Reading a minibinder's interface with argininosuccinate synthase

The binder covers a largely hydrophobic helical patch and a neighboring strand on argininosuccinate synthase from Betaproteobacteria. Its first helix lies across the patch, while its third strand pairs with the target's strand. All structures and binding outcomes here are computed, not measured.

Target: MSKPGPILVLSRLKAEQYTPSADAVCVSITNPRQSPAALAGWSDLLRLGFHDTDRKGGNFVTMSLGHAGEFLRFCQRHKAHPLMVHCEAGASRSVAAGLFAAAWMGRQLELTATDVLAPNPWVIRMLRLAGVFYAIKWVDSNLLKVSLLGPLAFRYTVLPPAIADTYLD

Starting binder: SPDDEENALLEKLFKLLVKNSRKIAEAIIEMEVGDDFEITSFSAKSERDKETNISTLRIRTDFIDKDGEPMRLNAIFELPLKKKN

Folding the sequences together gives this model.
Amino acid sequence: MSKPGPILVLSRLKAEQYTPSADAVCVSITNPRQSPAALAGWSDLLRLGFHDTDRKGGNFVTMSLGHAGEFLRFCQRHKAHPLMVHCEAGASRSVAAGLFAAAWMGRQLELTATDVLAPNPWVIRMLRLAGVFYAIKWVDSNLLKVSLLGPLAFRYTVLPPAIADTYLD
Amino acid sequence: SPDDEENALLEKLFKLLVKNSRKIAEAIIEMEVGDDFEITSFSAKSERDKETNISTLRIRTDFIDKDGEPMRLNAIFELPLKKKN
């Protein structure tokens, strides 16, 4: 049975103002080299640095498989704990991470943004791929901790054969 | 060189993807439809494009889902290697 309550998704501002319970844990998503969110009272904390983008290029850093692997390992370590995930606006990166984690762990999701939710599609893709590697037990290897996993692109469809090949490439 | 060492690790990763392509397909299908499916056909093809230095793995898996409906997984992995100077 699922014991912990919903996974909470917050903006950075709301996360910095939040008073966690004694066993609550947090994933903090910021841009690379951005000042860390001022988070207090969390029993464990994972910090991830990547931009809210679905494209590599220029100075943008997309979520890597290494980031995704760290996220899934953190979630598994804390599957019985209250969990909060935040990014800057609480509308894209943290929503994508929260949606995936909720489905993956069989937990409910509590969103605080009410106007516009646009889960980052690259975050969803990387977490799905990390989930595949987790299922084949590669998460415990150094491959998911190495930034070299970031260049790996992955896409797929699962469709009836009559239409499956029209959506390739 | 650092690029040669990184490329060696990336090539090892790609070889593991190819070697485990059936397990990867099974894991993707299980994630999408649950554990009640029967694979009816499987292929995996890999290649490296010398001009772009991208290695590509294409996985095609036909299966029957829990309701008896035929389905197809098409999955593509692309791994760019860094070019030498």

Below, residues numbered 100 or higher belong to the target, and the rest to the binder.

What does L17N+F63E+N74G do to the starting design? Predicted binding is much weaker, with no reliable pose. Helix residue Leu17 originally packs against Phe133, Trp138 and Leu152, and Phe63, in the second strand, against Val158. Polar replacements probably suit these greasy sites poorly, while glycine lacks the side chain with which Asn74 hydrogen-bonds to Asp165.

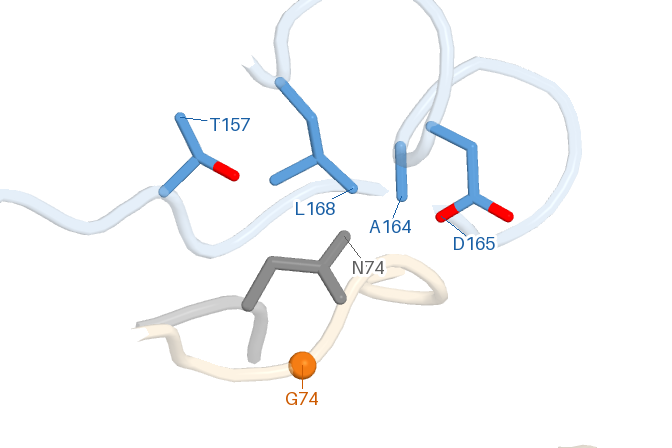
N74G on the earlier pose near Thr157, Asp165 and Leu168, with the old side chain gray, the new orange and the target blue. In every panel, a dashed line is a polar contact in that particular model; some don't hold up in repeat predictions, and the text doesn't count them.

How does E32Y+R72Y+N74L fare? The calculation strongly disfavors it and finds no convincing arrangement. Glu32 normally hydrogen-bonds to Tyr156, while third-strand residues Arg72 and Asn74 give Asp165 a salt bridge and a hydrogen bond. Depriving that carboxylate of these partners is a plausible cost.

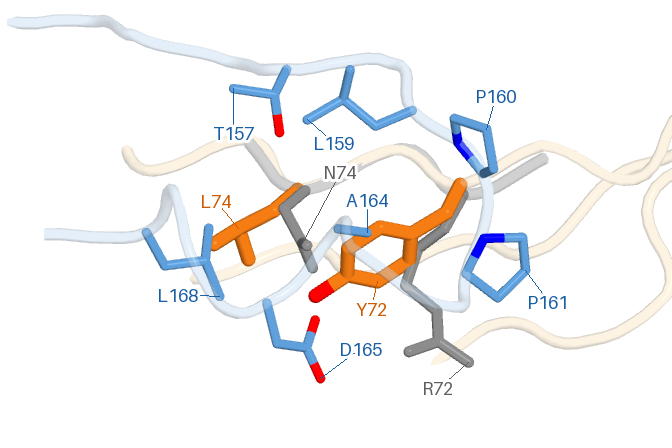
R72Y+N74L on the earlier pose, near Leu159, Pro161 and Asp165.

What about F77Y+E78A+L79F, farther along that strand? Predicted binding is weaker, and the pose is uncertain. Phe77 starts among Leu129, Leu152 and Phe154, where a hydroxyl may be awkward to bury. Alanine cannot keep Glu78's salt bridge to Arg155, and phenylalanine may crowd Leu79's place against Pro151 and Leu152.

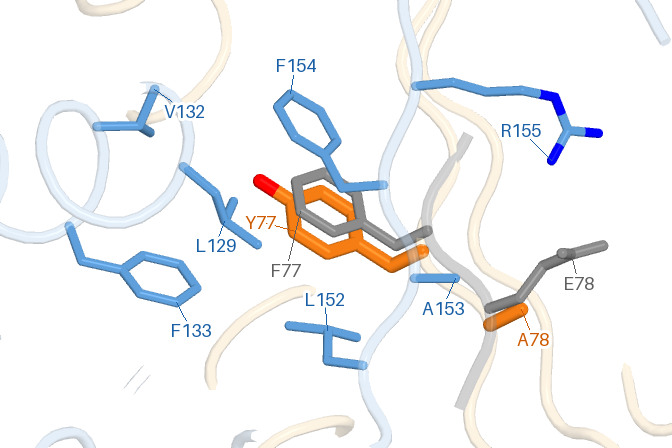
F77Y+E78A on the earlier pose, near Leu152, Phe154 and Arg155.

Does E6L+I28L+S55L make a difference? Predicted binding is essentially unchanged, so the starting design stays. In the helix, Leu28 meets Val132, Phe154 and Tyr156 just as isoleucine does, suggesting that either shape fits. Leu6 only grazes Leu148, on which Glu6 rests, and position 55 makes no lasting target contact either way.

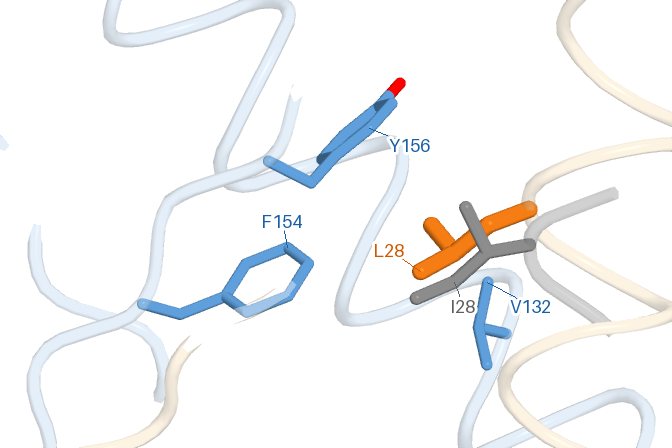
I28L beside Val132, Phe154 and Tyr156.

What happens with L17R+N20Y+R72H? This mutant is computed to be highly unfavorable and has no dependable pose. It puts a charge at Leu17's hydrophobic site and enlarges Asn20, which lies against Trp138. Histidine, shorter and mostly neutral, is also unlikely to preserve Arg72's salt bridge to Asp165.

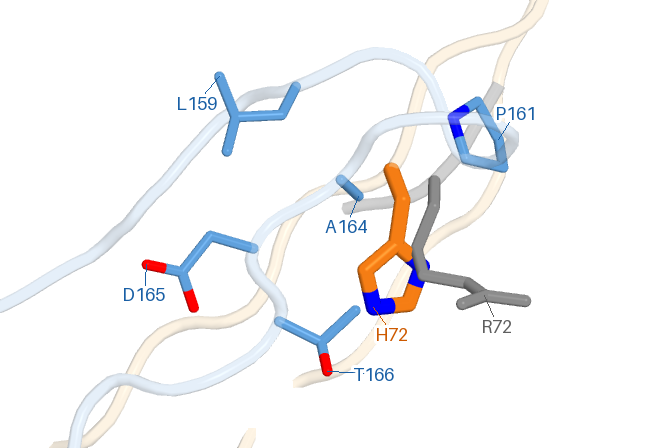
R72H near Leu159, Pro161 and Asp165.

Where does I24V+M71R+I76E lead? Predicted binding is stronger, and this becomes the best design so far. Glu76 keeps isoleucine's backbone hydrogen bond and packing with Arg155, and adds a salt bridge to it. Val24 still touches Val132, while Arg71 retains Val158 but loses methionine's contacts with Leu159 and Pro160. The new charge pair is a likely contributor, though no swap is tested alone.

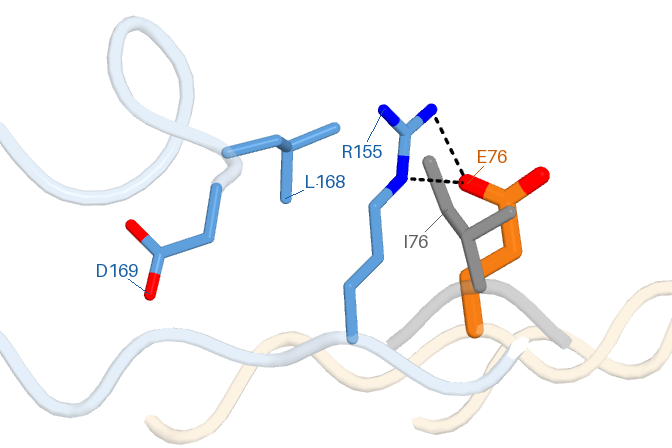
I76E with Arg155, Leu168 and Asp169.

How does this new design take M31E+L73W+F77V? The calculation heavily disfavors the mutant and cannot place it with confidence. Helix residue Met31, lying against Phe100, Arg128 and Gly131, becomes charged. Tryptophan may overfill Leu73's spot by Tyr156 and Val158, while valine probably underfills Phe77's among Val132, Leu152 and Phe154.

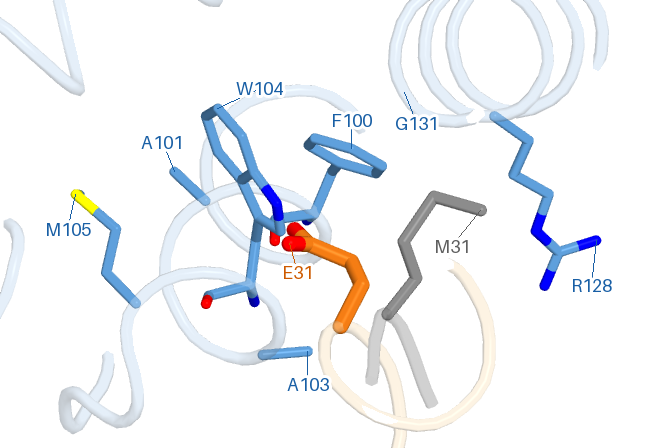
M31E on the earlier pose, near Phe100, Arg128 and Gly131.

What follows from L13I+K23E+I28A in the helix? Predicted binding is far weaker, with no trustworthy pose. Leu13 packs against Phe133 and Trp138, whereas Lys23 only brushes Ala135 and Ile136. Alanine cannot match Ile28's reach toward Phe154 and Tyr156, so a cavity is one possible cause.

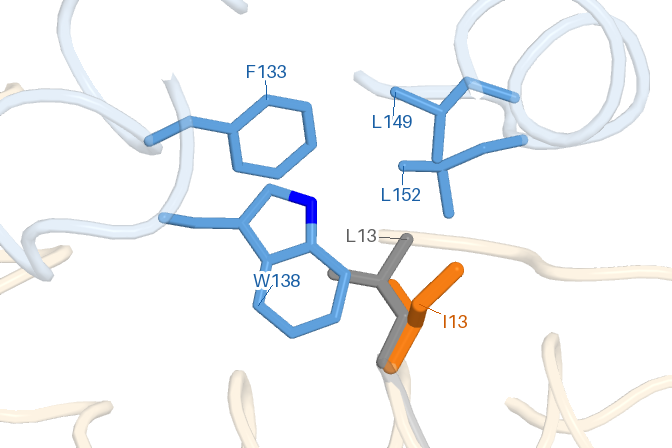
L13I on the earlier pose, near Phe133, Trp138 and Leu149.

What does M31L do alone? It is computed to be unfavorable. Leucine touches Arg125 and Arg128, giving up methionine's contacts with Phe100 and Gly131. Elsewhere, Glu32 loses a salt bridge to Arg128 and Leu13 leaves Phe133, suggesting that the branched side chain shifts the helix.

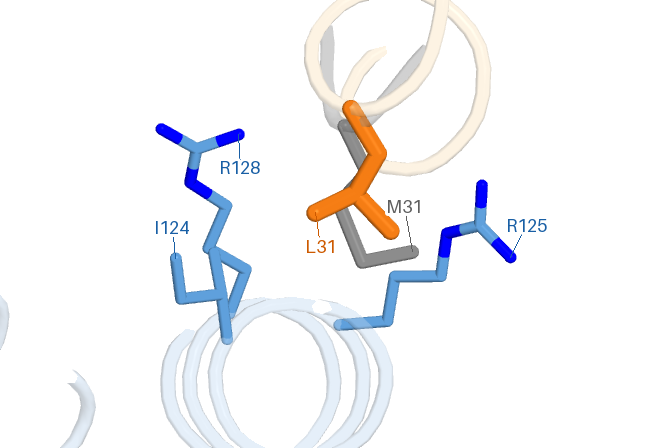
M31L near Ile124, Arg125 and Arg128, with the old binder laid onto the new pose.

How does L17Q+I28L+E76Q compare? Predicted binding is much weaker, and no firm pose emerges. Leu17's contact with Phe133 is handed to a polar group, and neutral Gln76 cannot form a salt bridge with Arg155. These seem likelier causes than I28L, which was tolerated earlier.

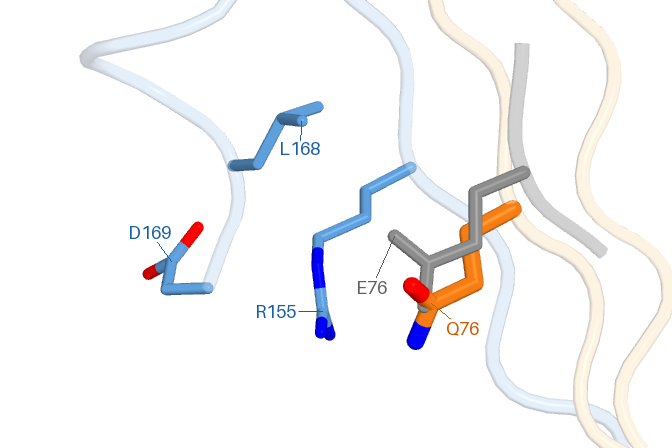
E76Q beside Arg155, Leu168 and Asp169.

What is the effect of L73V? The calculation favors it, making it the best design so far. Leucine packs against Tyr156 and Val158, whereas valine only lightly touches Thr157 and Val158. The contacts do not explain the gain, though valine's small size and preference for strands may help.

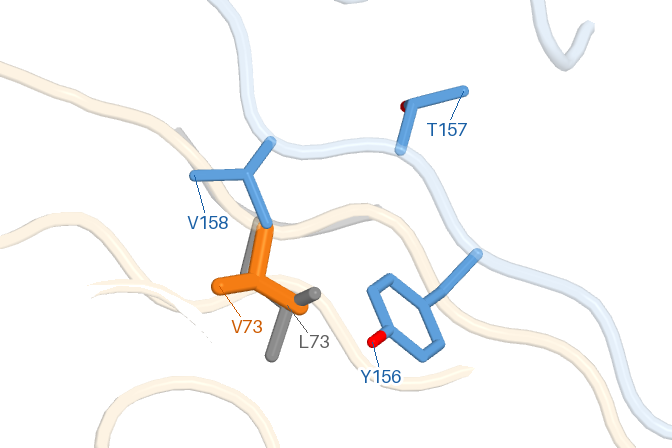
L73V beside Tyr156, Thr157 and Val158.

What comes of adding L10Y+M31L+I54T? Predicted binding is much stronger, and all three swaps are carried forward. Position 10 moves from Leu148 to Val146 and Pro151, a hydrophobic surface that could suit tyrosine's broad ring. Leu31 trades methionine's partners for Trp122, Arg125 and Met126, with a backbone hydrogen bond to Arg125, and Lys12 gains a salt bridge to Asp140. Position 54 still has no steady target contact. Since M31L alone was disfavored before, its value probably depends on the surrounding swaps and how the helix sits.

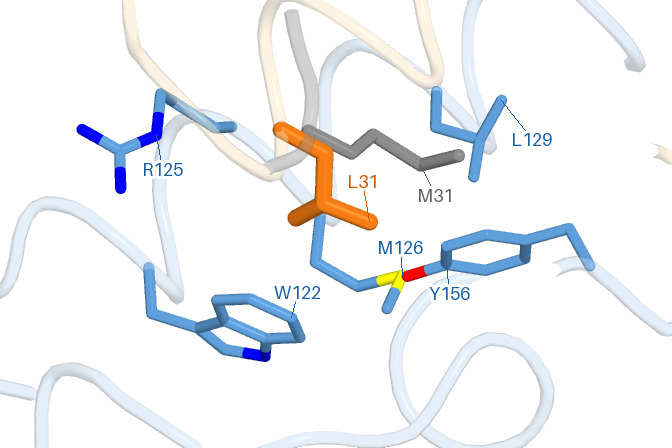
M31L near Trp122, Arg125 and Met126, with the old binder laid onto the new pose.

What does V73Y do to that design? It is computed to be very unfavorable, leaving no credible pose. Valine now rests against Val158, and a large ring probably does not fit there. That agrees with valine outperforming leucine, and with the disfavored mutant containing Trp73.

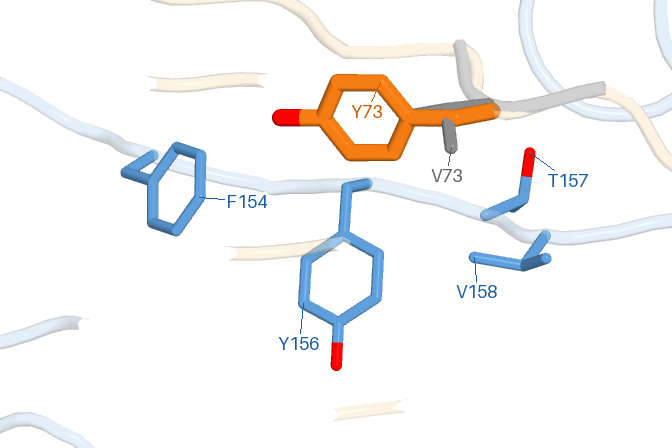
V73Y on the earlier pose, near Tyr156, Thr157 and Val158.

How does L9D+E30R+R60K turn out? The calculation strongly disfavors it. Leu9 packs against Asn142 and Leu143, but aspartate merely skims Leu148. Glu30 has a salt bridge to Arg128 and a backbone hydrogen bond to Arg125, whereas Arg30, perhaps repelled, holds neither. Lys60 preserves the second strand's salt bridge to Asp165, so the helix swaps are the likelier causes.

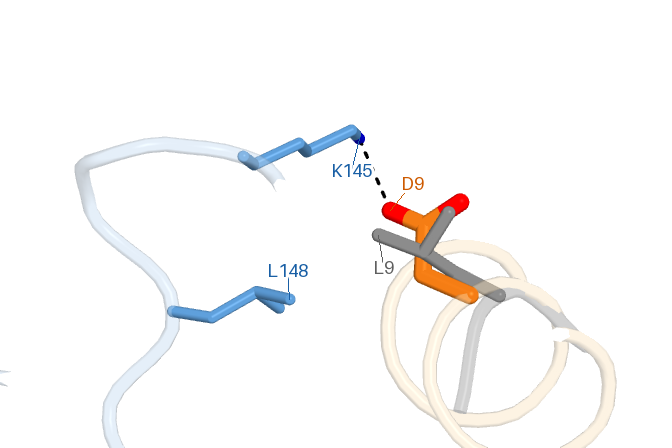
L9D near Lys145 and Leu148, with the old binder laid onto the new pose.

What results from L31F+F63L+P70E? Predicted binding is far weaker. Phe31 leaves leucine's site by Trp122 and Met126 for Phe100, Trp104, Arg128 and Gly131, and Lys12's salt bridge to Asp140 disappears, suggesting a displaced helix. Leu63 loses phenylalanine's contact with Val158, while Glu70 touches Pro161 as proline does.

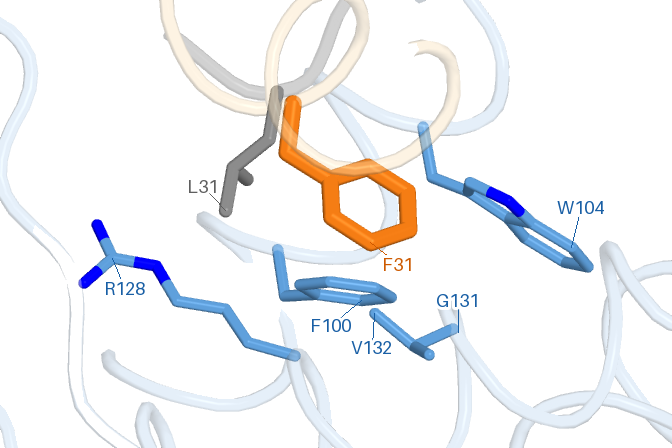
L31F near Phe100, Trp104 and Arg128, with the old binder laid onto the new pose.

The best design overall carries L10Y+I24V+M31L+I54T+M71R+L73V+I76E, and its predicted binding is much stronger than the starting design's.

Final binder: SPDDEENALYEKLFKLLVKNSRKVAEAIIELEVGDDFEITSFSAKSERDKETNTSTLRIRTDFIDKDGEPRRVNAEFELPLKKKN

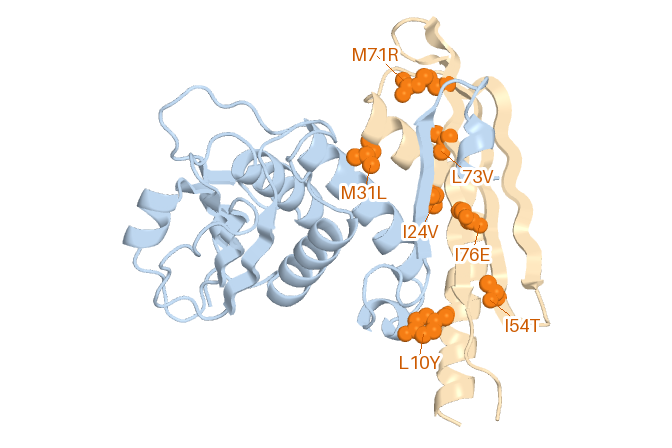
The final complex, with the target pale blue, the binder pale orange and the changed side chains as orange spheres.

For this target, the predictions favor a binder strand whose backbone, at positions 72, 74, 76 and 78, pairs with the target's Ala153 to Leu159. Its side chains should complement nearby charges: Arg72 and Asn74, helped by a basic residue at 60, for Asp165, and Glu76 for Arg155. Favored designs also keep Phe63 and a small valine at 73 against Val158, with Phe77 and Leu79 on the hydrophobic patch.

Along the helix, the predictions favor hydrophobic side chains at 9, 13, 17 and 28, Tyr10 together with Leu31, and Lys12 and Glu30 opposite Asp140 and Arg128. They argue against bulky rings at 73, polar residues at 9 or 17, and removing the partners of Asp165. Only the swaps at 31 and 73 are tested alone, so the other preferences are inferences from combined changes.